Student: Which surface of the target does this nanobody cover?

Tutor: It covers a patch of strands and adjoining loops on the DUF4625 domain-containing protein from Adhaeribacter aerolatus. The patch is rich in threonine and glutamine, with scattered hydrophobic side chains and one glutamate.

Student: Here is the target: MYLLVACKKDDKVYPIKTYLIESNEQITKMDNNWTDYLTKEIQIVKGNKSVHISLDMSATGVEGTPEIAFRAKVGTQYSNPSLVKWVTYNALEKPHAEFLIENVAAGKYDIGIQWKAITGSITTSQFHQSDSYNRVFIVEYPRN

And here is the starting nanobody: EVQLVESGGGLVQAGGSLRLSCVASGITIEKSTMAWYRQPPGNERDWVATIYKDSIRAADSVKGRFTVSRDNAKNTLYLQMNSLEPEDTATYYCWDLGYRIWGQGTLVTVSS

A model of the two together, with the target as the first chain:
């Protein structure tokens, strides 16, 4: 669904673009390096955009109570990280995080979420249960 | 229906070896993150080792003595246990982390 934002400015009206990345595979994070989790190559046609990235995840922790850092990326621009700690042994947790990256120039970028295991490891759930899903939602906002 | 069935447990003397098997059905272990856990008598389940693709992590207490492997053609996960100690006495479980499915367990008793 496209949402059209009507502008009062002299500029042209541009639609809000949305993208969804989902995974129904078990994906495990166990090293303390930033690596891509779910990303998509996206063409930003007009510059000076804001990009909002949302993460929903369902994942099981192992090796105690893991701590995982998440951040958004737009090419080589990165958000501040969000830290999530699994609080009980072998717990299923459902992290949610939201990120905003501003002043994105026109270009082709890999956009999405990176992750890093500070401690322990996590494995994303398989989607056979109605309450489990893993996705990254990306919204490209028009110029301010 | 997803099932995990462990086997290969038994009585063994300290210093001995055993190989446990976990046969999976209804899932493909090649695409799964699998783990071995153990529950000593009267205690909670403890993590033993995890395998994800070609990466293996093991608890410090078993590192160097236990090895995890799998046979994708047989859809089977293995735990090779060497240099067994009485403290390794436990019921051993395999676990699929993504589906959160446990097997029934297989008992290992290590006598001194």
């Amino acid at each position: 669904m496209y949402l059209l934002v009507a502008c009062k400015k002299d500029d042209k009206v541009y639609p809000i673009k949305t993208y969804l990345i989902e995974s129904n595979e078990q994906i495990t994070k166990m090293d303390n390096n930033w690596t891509d989790y779910l990303t998509k190559e996206i063409q930003i046609v007009k510059g000076n955009k804001s990009v909002h990235i949302s993460l929903d995840m369902s994942a099981t922790g192992v090796e105690g109570t893991p701590e995982i850092a998440f951040r958004a990326k737009v090419g080589t621009q990165y958000s501040n990280p969000s830290l999530v700690k699994w609080v009980t042994y072998n717990a299923l947790e459902k992290p949610h995080a939201e990120f905003l990256i501003e002043n994105v120039a026109a270009g082709k970028y890999d956009i999405g979420i990176q992750w890093k295991a500070i401690t322990g490891s996590i494995t994303t759930s398989q989607f056979h249960q109605s309450d489990s899903y893993n996705r990254v939602f990306i919204v490209e906002y028009p110029r301010n | 229906e997803v099932q995990l069935v462990e086997s290969g447990g038994g009585l063994v003397q300290a210093g001995g070896s055993l190989r446990l098997s976990c046969v999976a059905s209804g899932i493909t272990i090649e695409k799964s993150t699998m783990a071995w856990y153990r529950q000593p008598p009267g205690n909670e389940r403890d993590w033993v080792a995890t395998i994800y693709k070609d990466s293996i992590r093991a608890a410090d207490s078993v590192k160097g003595r236990f090895t995890v492997s799998r046979d994708n053609a047989k859809n089977t996960l293995y735990l090779q246990m060497n240099s067994l100690e009485p403290e390794d006495t436990a019921t051993y479980y395999c676990w699929d982390l993504g589906y959160r499915i446990w097997g029934q367990g297989t008992l290992v008793t290590v006598s001194s």

How do they meet?

Tutor: Numbering sequentially along each chain, without an antibody scheme, CDR1 hydrogen-bonds to target Gln26 and Thr28. CDR2 reaches target Ile27, Met30 and Glu63, while CDR3 spans target Gln26, Thr60, Val62, Asn90 and Gln126. All structures and outcomes here are model predictions, untested by experiment. Each mutant is compared with the baseline, the best design so far.

Student: Does Thr33Tyr+Arg57Leu make it a weaker binder?

Tutor: Yes, far weaker in the prediction, with no reliable pose. Binder Thr33 hydrogen-bonds to target Thr28, and binder Arg57 forms a salt bridge with target Glu63. Leucine cannot pair with that charge, and tyrosine may be too bulky.

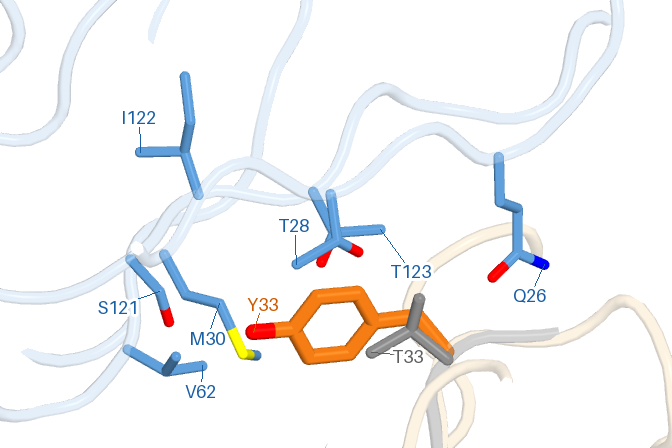
Thr33Tyr is overlaid on the baseline pose near target Gln26, Thr28 and Thr123, with the old side chain gray, the new orange and target residues blue. Only one of the repeated predictions is pictured each time, with dashes for its possible hydrogen bonds; the description keeps to bonds found in a majority of the models.

Student: Is Ser32His+Tyr52Trp+Arg57Lys an improvement over the baseline?

Tutor: Yes, a predicted improvement, and all three carry forward. His32 keeps serine's hydrogen bond to target Gln26, packs against it and also bonds to target Gln126. Trp52 still covers target Ile27 and Thr28, adding a bond to the Gln26 backbone. Lys57 preserves the salt bridge and reaches target Ser121. The larger rings may fill the surface better, but no single mutation can take the credit.

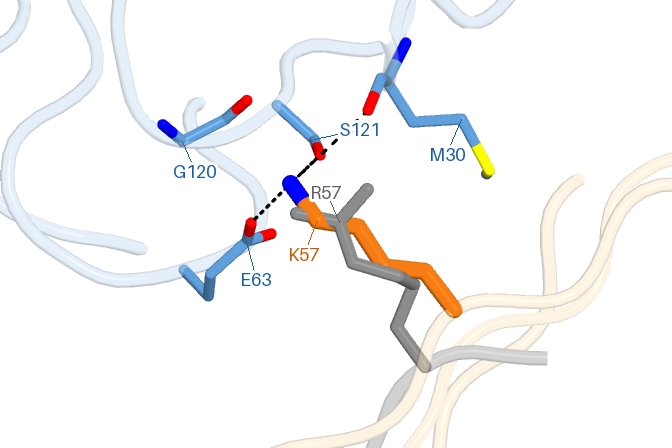
Arg57Lys is shown with target Met30, Glu63 and Ser121.

Student: Tell me whether Trp52Tyr+Ile56Asn+Arg100Pro affects binding.

Tutor: It seems to: predicted binding weakens sharply. Binder Arg100 hydrogen-bonds to target Thr60 and the Asn90 backbone, whereas proline has no donor and makes no lasting contact. Tyr52 loses tryptophan's bond to the target backbone. Position 56 only grazes target Met30 either way, so the other two are likelier causes.

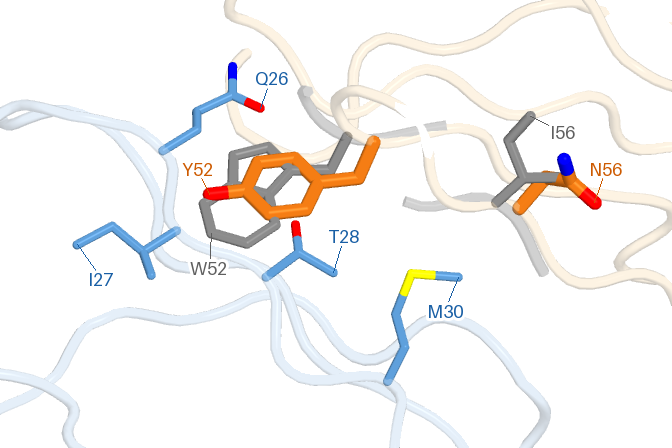
Trp52Tyr and Ile56Asn appear beside target Gln26, Ile27, Thr28 and Met30.

Student: Hypothetically, would Thr50Ser+Arg100Pro make binding worse or better?

Tutor: Much worse, by prediction, and the binder cannot be placed with confidence. Proline again removes arginine's hydrogen bonds, while serine lacks a methyl group that may help binder Thr50 pack against target Met30 and Val62.

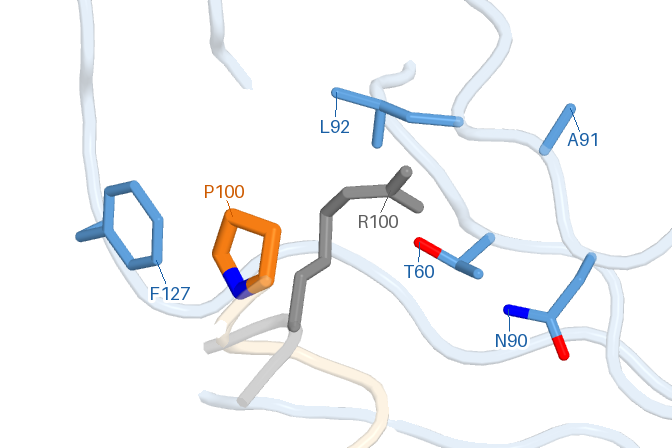
Arg100Pro is shown with target Thr60, Asn90 and Leu92.

Student: Might Lys57Trp+Gly98Gln+Tyr99Thr weaken binding?

Tutor: Yes, computed binding is far weaker, and the pose is uncertain. The mutant gives up the positive charge facing target Glu63 and the ring lying against target Gln126 and His128. It also adds a side chain at binder Gly98, whose backbone bonds to target Gln26. Any of these could matter.

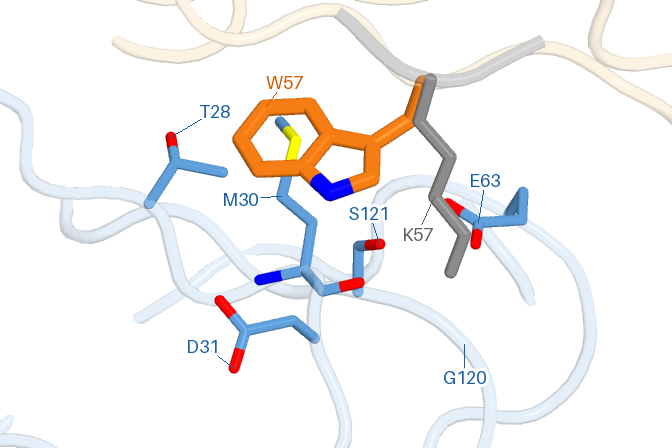
Lys57Trp is overlaid on the baseline pose near target Met30 and Glu63.

Student: Does Asp96Tyr+Gly98Asp+Arg100Phe improve on the baseline?

Tutor: No, it is modelled as a large step backward. Tyr96 loses aspartate's hydrogen bond to target Gln26, and Phe100 merely brushes target Thr60. Asp98 bonds to target Gln26 and Ser125, but binder His32 loses both its hydrogen bonds. The new contacts apparently cannot replace the polar network.

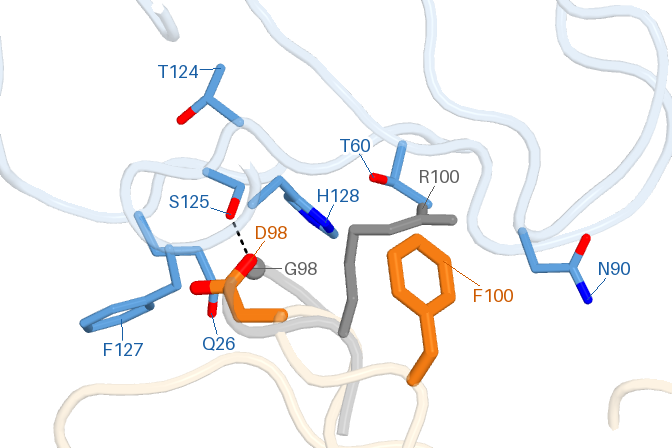
Gly98Asp and Arg100Phe appear with target Gln26, Thr60, Asn90 and Ser125.

Student: Does Thr50Tyr+Gly98Glu affect binding?

Tutor: It seems to: expected binding falls steeply, with no dependable pose. Both mutations enlarge small residues, one facing target Met30 and Val62, the other target Gln26. Crowding is plausible, and CDR3 may need glycine's backbone flexibility.

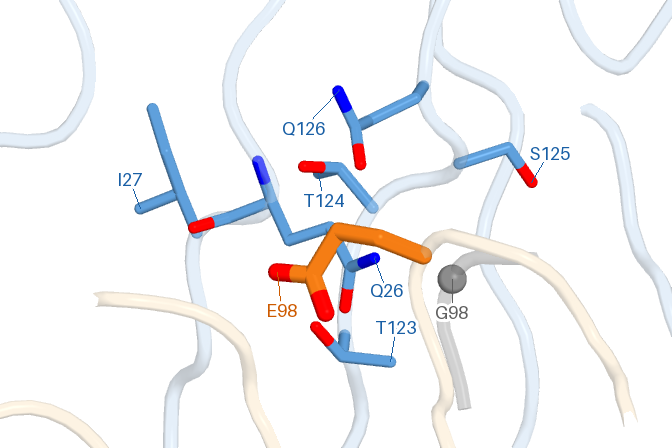
Gly98Glu is overlaid on the baseline pose near target Gln26, Ser125 and Gln126.

Student: Would His32Ser+Lys57Trp be worse or better?

Tutor: Far worse in the model, which finds no convincing arrangement. Serine would give up histidine's packing on target Gln26, and tryptophan cannot form the salt bridge to target Glu63. Since the starting design docks with Ser32, Trp57 is the stronger suspect.

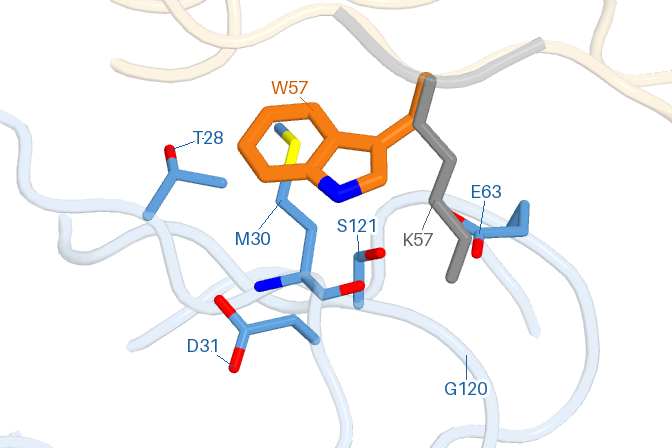
Lys57Trp is laid onto the baseline pose beside target Met30, Glu63 and Ser121.

Student: I wonder whether Lys31Asn+Lys57Gly+Tyr99Leu makes a weaker binder.

Tutor: Yes, a much weaker one is predicted, without a settled pose. Binder Lys31 hardly reaches target Gln26, but glycine at 57 erases the salt bridge, and leucine cannot keep tyrosine's hydrogen bond to target His128. Small and large replacements at 57 both accompany losses, suggesting that charge matters there.

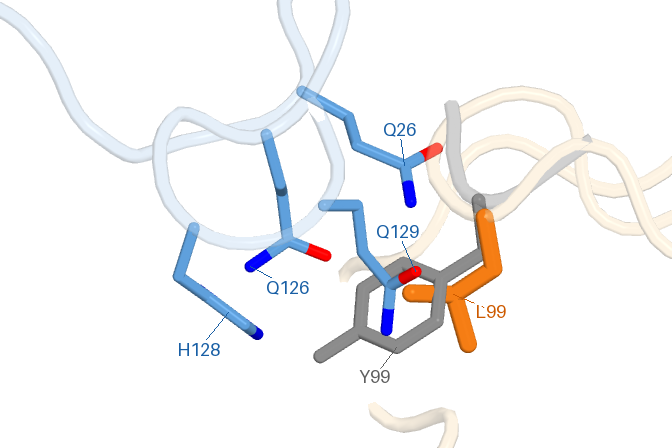
Tyr99Leu is overlaid on the baseline pose near target Gln126 and His128.

Student: Is Leu97Ile+Tyr99Glu an improvement?

Tutor: Yes, predicted binding improves, and both join the baseline. Ile97 keeps leucine's packing on target Val62 and Thr123 and adds Thr60, so branching nearer the backbone may suit this spot. Glu99, like tyrosine, lies against target Gln126 and hydrogen-bonds to His128. Binder Arg100 also gains contact with target Leu92, although binder Thr33 loses a bond to target Thr123.

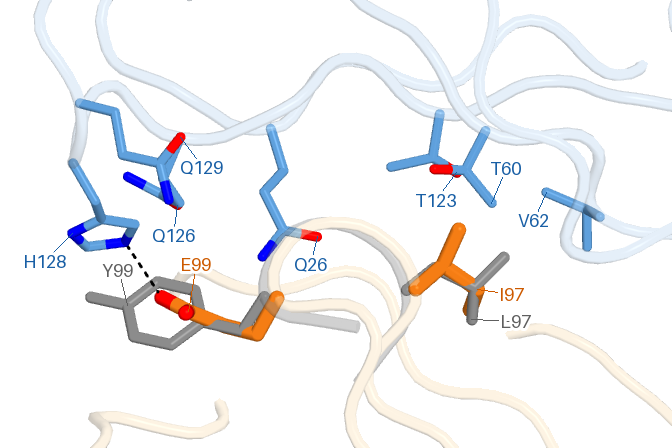
Leu97Ile and Tyr99Glu appear with target Thr60, Val62, Thr123, Gln126 and His128.

Student: Tell me whether Thr33Ser+Ala58Tyr affects binding.

Tutor: It doesn't appear to in the prediction, so the baseline stays. Serine retains threonine's hydroxyl and its bonds to target Gln26 and Thr28, trading packing on Thr28 for a bond to target Thr123. Neither residue at binder position 58 steadily touches the target.

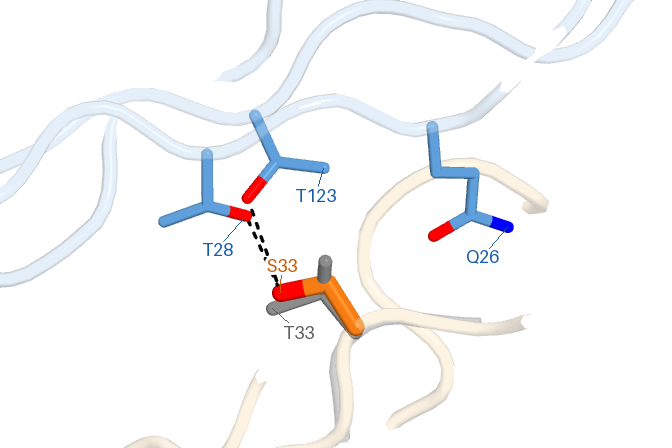
Thr33Ser is shown with target Gln26, Thr28 and Thr123.

Student: Would Trp52Leu+Ile97Leu make binding worse or better?

Tutor: Considerably worse, as computed. Leu52 touches target Thr28 but loses Ile27, probably because it lacks a broad ring. Leu97 exchanges packing on target Thr60 for a backbone hydrogen bond. Earlier baselines carry Leu97, which points toward position 52, though both may contribute.

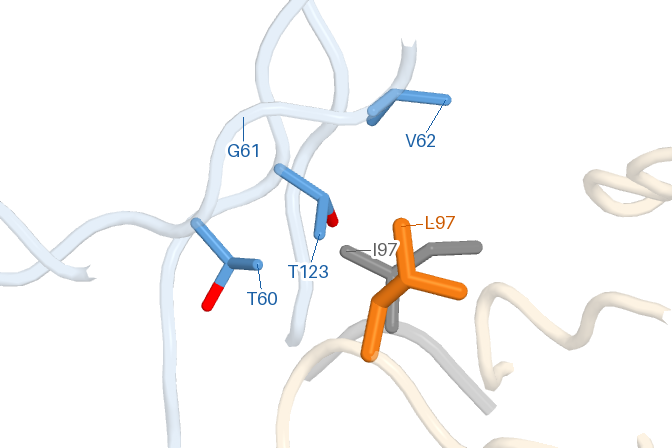
Ile97Leu is shown with target Thr60, Val62 and Thr123.

Student: Does Thr50Trp+Trp52Asn+Trp95Leu weaken the binder?

Tutor: Yes, its expected binding is far weaker. Trp50 packs against target Thr28, Met30 and Val62, where threonine makes only light contact. However, Asn52 loses target Ile27 and scarcely meets Thr28, while Leu95 loses target Thr60 and just grazes Asn90. A ring at 50 apparently cannot make up for those removed.

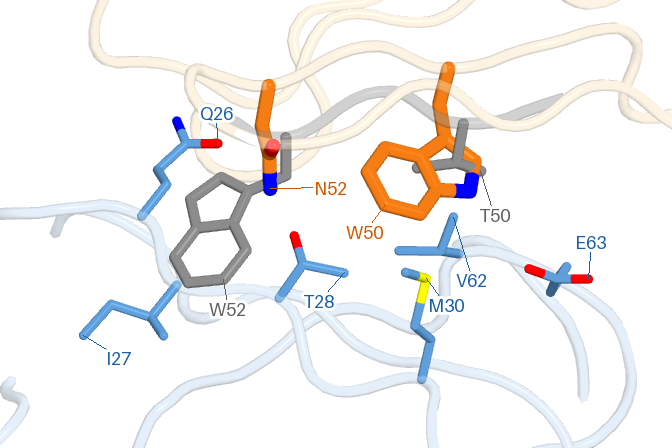
Thr50Trp and Trp52Asn appear with target Ile27, Thr28, Met30 and Val62.

Student: Is Trp52Lys+Asp96Asn+Glu99Gln an advance on the baseline?

Tutor: No, it is a large predicted setback, with no trustworthy pose. Lysine replaces the ring covering target Ile27 and Thr28 with a flexible, charged chain. The two amides could still hydrogen-bond, but all three mutations make the binder more positive, so packing and charge effects cannot be separated.

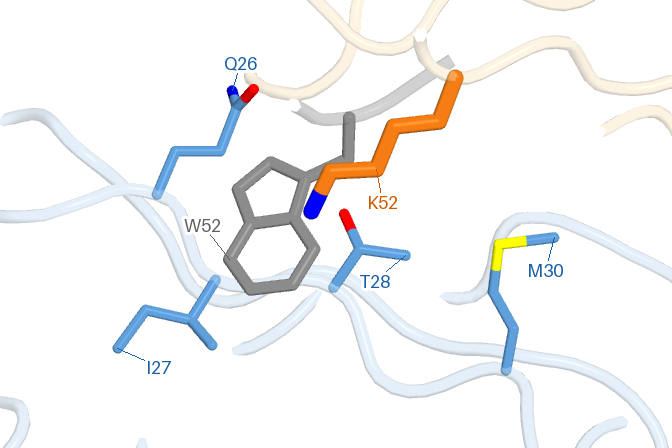
Trp52Lys is shown with target Gln26, Ile27 and Thr28.

Student: Does His32Leu+Thr50Tyr+Trp95Tyr change binding?

Tutor: It seems to: modelled binding weakens greatly. Leu32 still touches target Gln26 but cannot hydrogen-bond through its side chain. Tyr95 bonds to target Asn90 but leaves Thr60. Tyr50 spreads over target Thr28, Met30 and Val62, while binder Lys57 loses its packing on Met30, perhaps through competition for space.

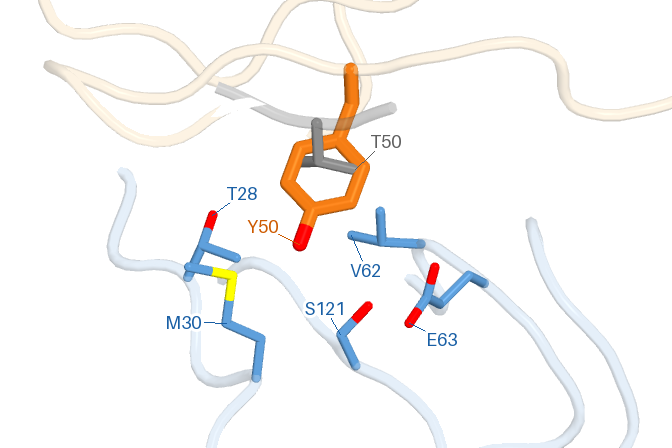
Thr50Tyr is shown with target Thr28, Met30 and Val62.

Student: Hypothetically, would Trp95Val+Glu99Phe be worse or better?

Tutor: Neither, by prediction, and the baseline stands. Val95 loses tryptophan's contacts with target Thr60 and Asn90, and Phe99 packs against target His128 instead of hydrogen-bonding. Meanwhile, binder Arg45 engages target Tyr89, and the binder's Gly98 backbone bonds to target Ser125. Either Trp95 contributes little or these gains offset its loss.

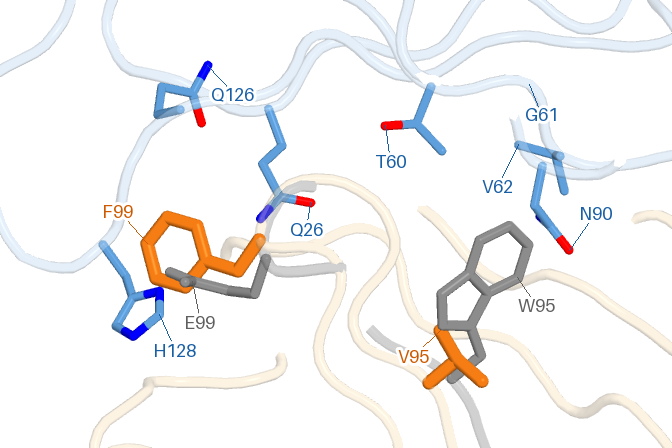
Trp95Val and Glu99Phe appear with target Thr60, Asn90, Gln126 and His128.

Student: Might Thr50Lys+Gly98Glu make a weaker binder?

Tutor: Yes, far weaker in the model, with no clear placement. Lysine would put a charge beside the target's hydrophobic Met30 and Val62, and glutamate may disturb the loop's backbone bond to target Gln26. Without a pose, both explanations remain tentative.

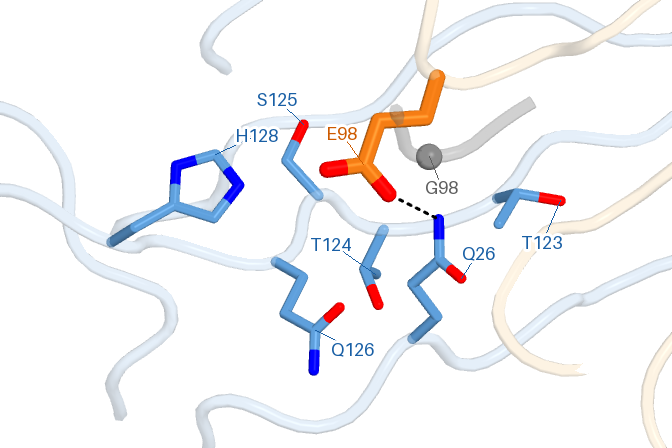
Gly98Glu is shown with target Gln26, Ser125 and Gln126.

Student: Is Gly98Thr+Arg100Leu an improvement?

Tutor: No, predicted binding takes a large step backward. Thr98 rests against target Gln26 and Gln126 but loses glycine's backbone bond, and binder His32 lets go of Gln26. Leu100 only skims target Thr60 and Asn90, lacking arginine's reach and donors. Those lost hydrogen bonds probably contribute.

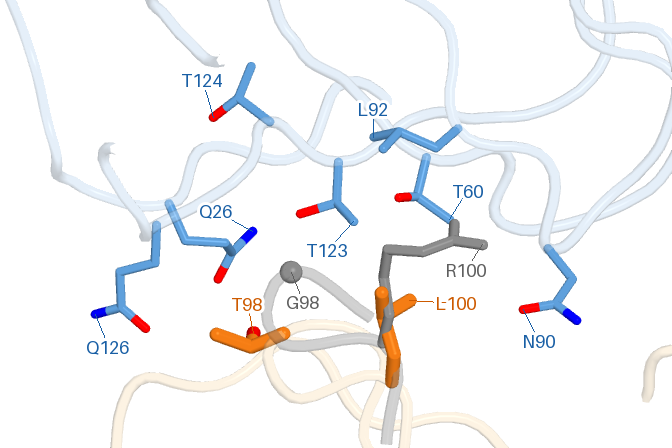
Gly98Thr and Arg100Leu appear with target Gln26, Thr60, Asn90 and Gln126.

Student: Which design is best overall?

Tutor: The one carrying Ser32His+Tyr52Trp+Arg57Lys+Leu97Ile+Tyr99Glu, which has a confidently modelled interface and is predicted to bind far better than the start. Its sequence is: EVQLVESGGGLVQAGGSLRLSCVASGITIEKHTMAWYRQPPGNERDWVATIWKDSIKAADSVKGRFTVSRDNAKNTLYLQMNSLEPEDTATYYCWDIGERIWGQGTLVTVSS

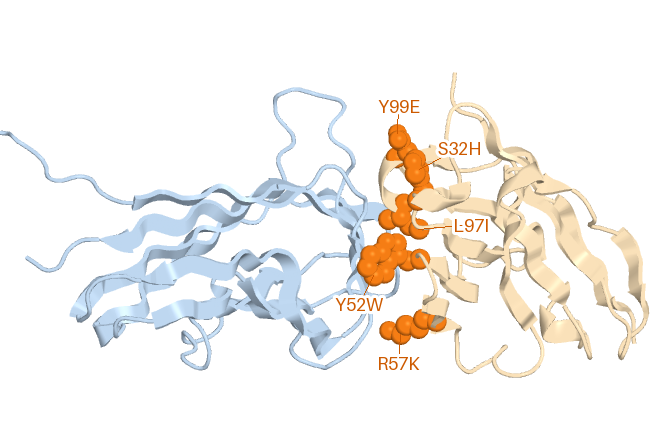
The final complex shows the target in pale blue, the binder in pale orange and side chains that differ from the start as orange spheres.

Student: What does this target want from a binder?

Tutor: The predictions favor surrounding target Gln26 with hydrogen bonds from binder His32, Asp96 and the backbones of Thr33 and Gly98. They favor a broad aromatic at 52 over target Ile27 and Thr28, and a branched hydrophobic residue at 97 against target Thr60, Val62 and Thr123. They also favor a positive charge at 57 for target Glu63, and arginine at 100 for target Thr60 and the Asn90 backbone.

Binder positions 58, 95 and 99 look more tolerant, and either serine or threonine appears to suit 33. The predictions argue against removing the charge at 57, the ring at 52 or Arg100, and against replacing Gly98 or Thr50. Because every mutant combines mutations, each of these preferences is an inference.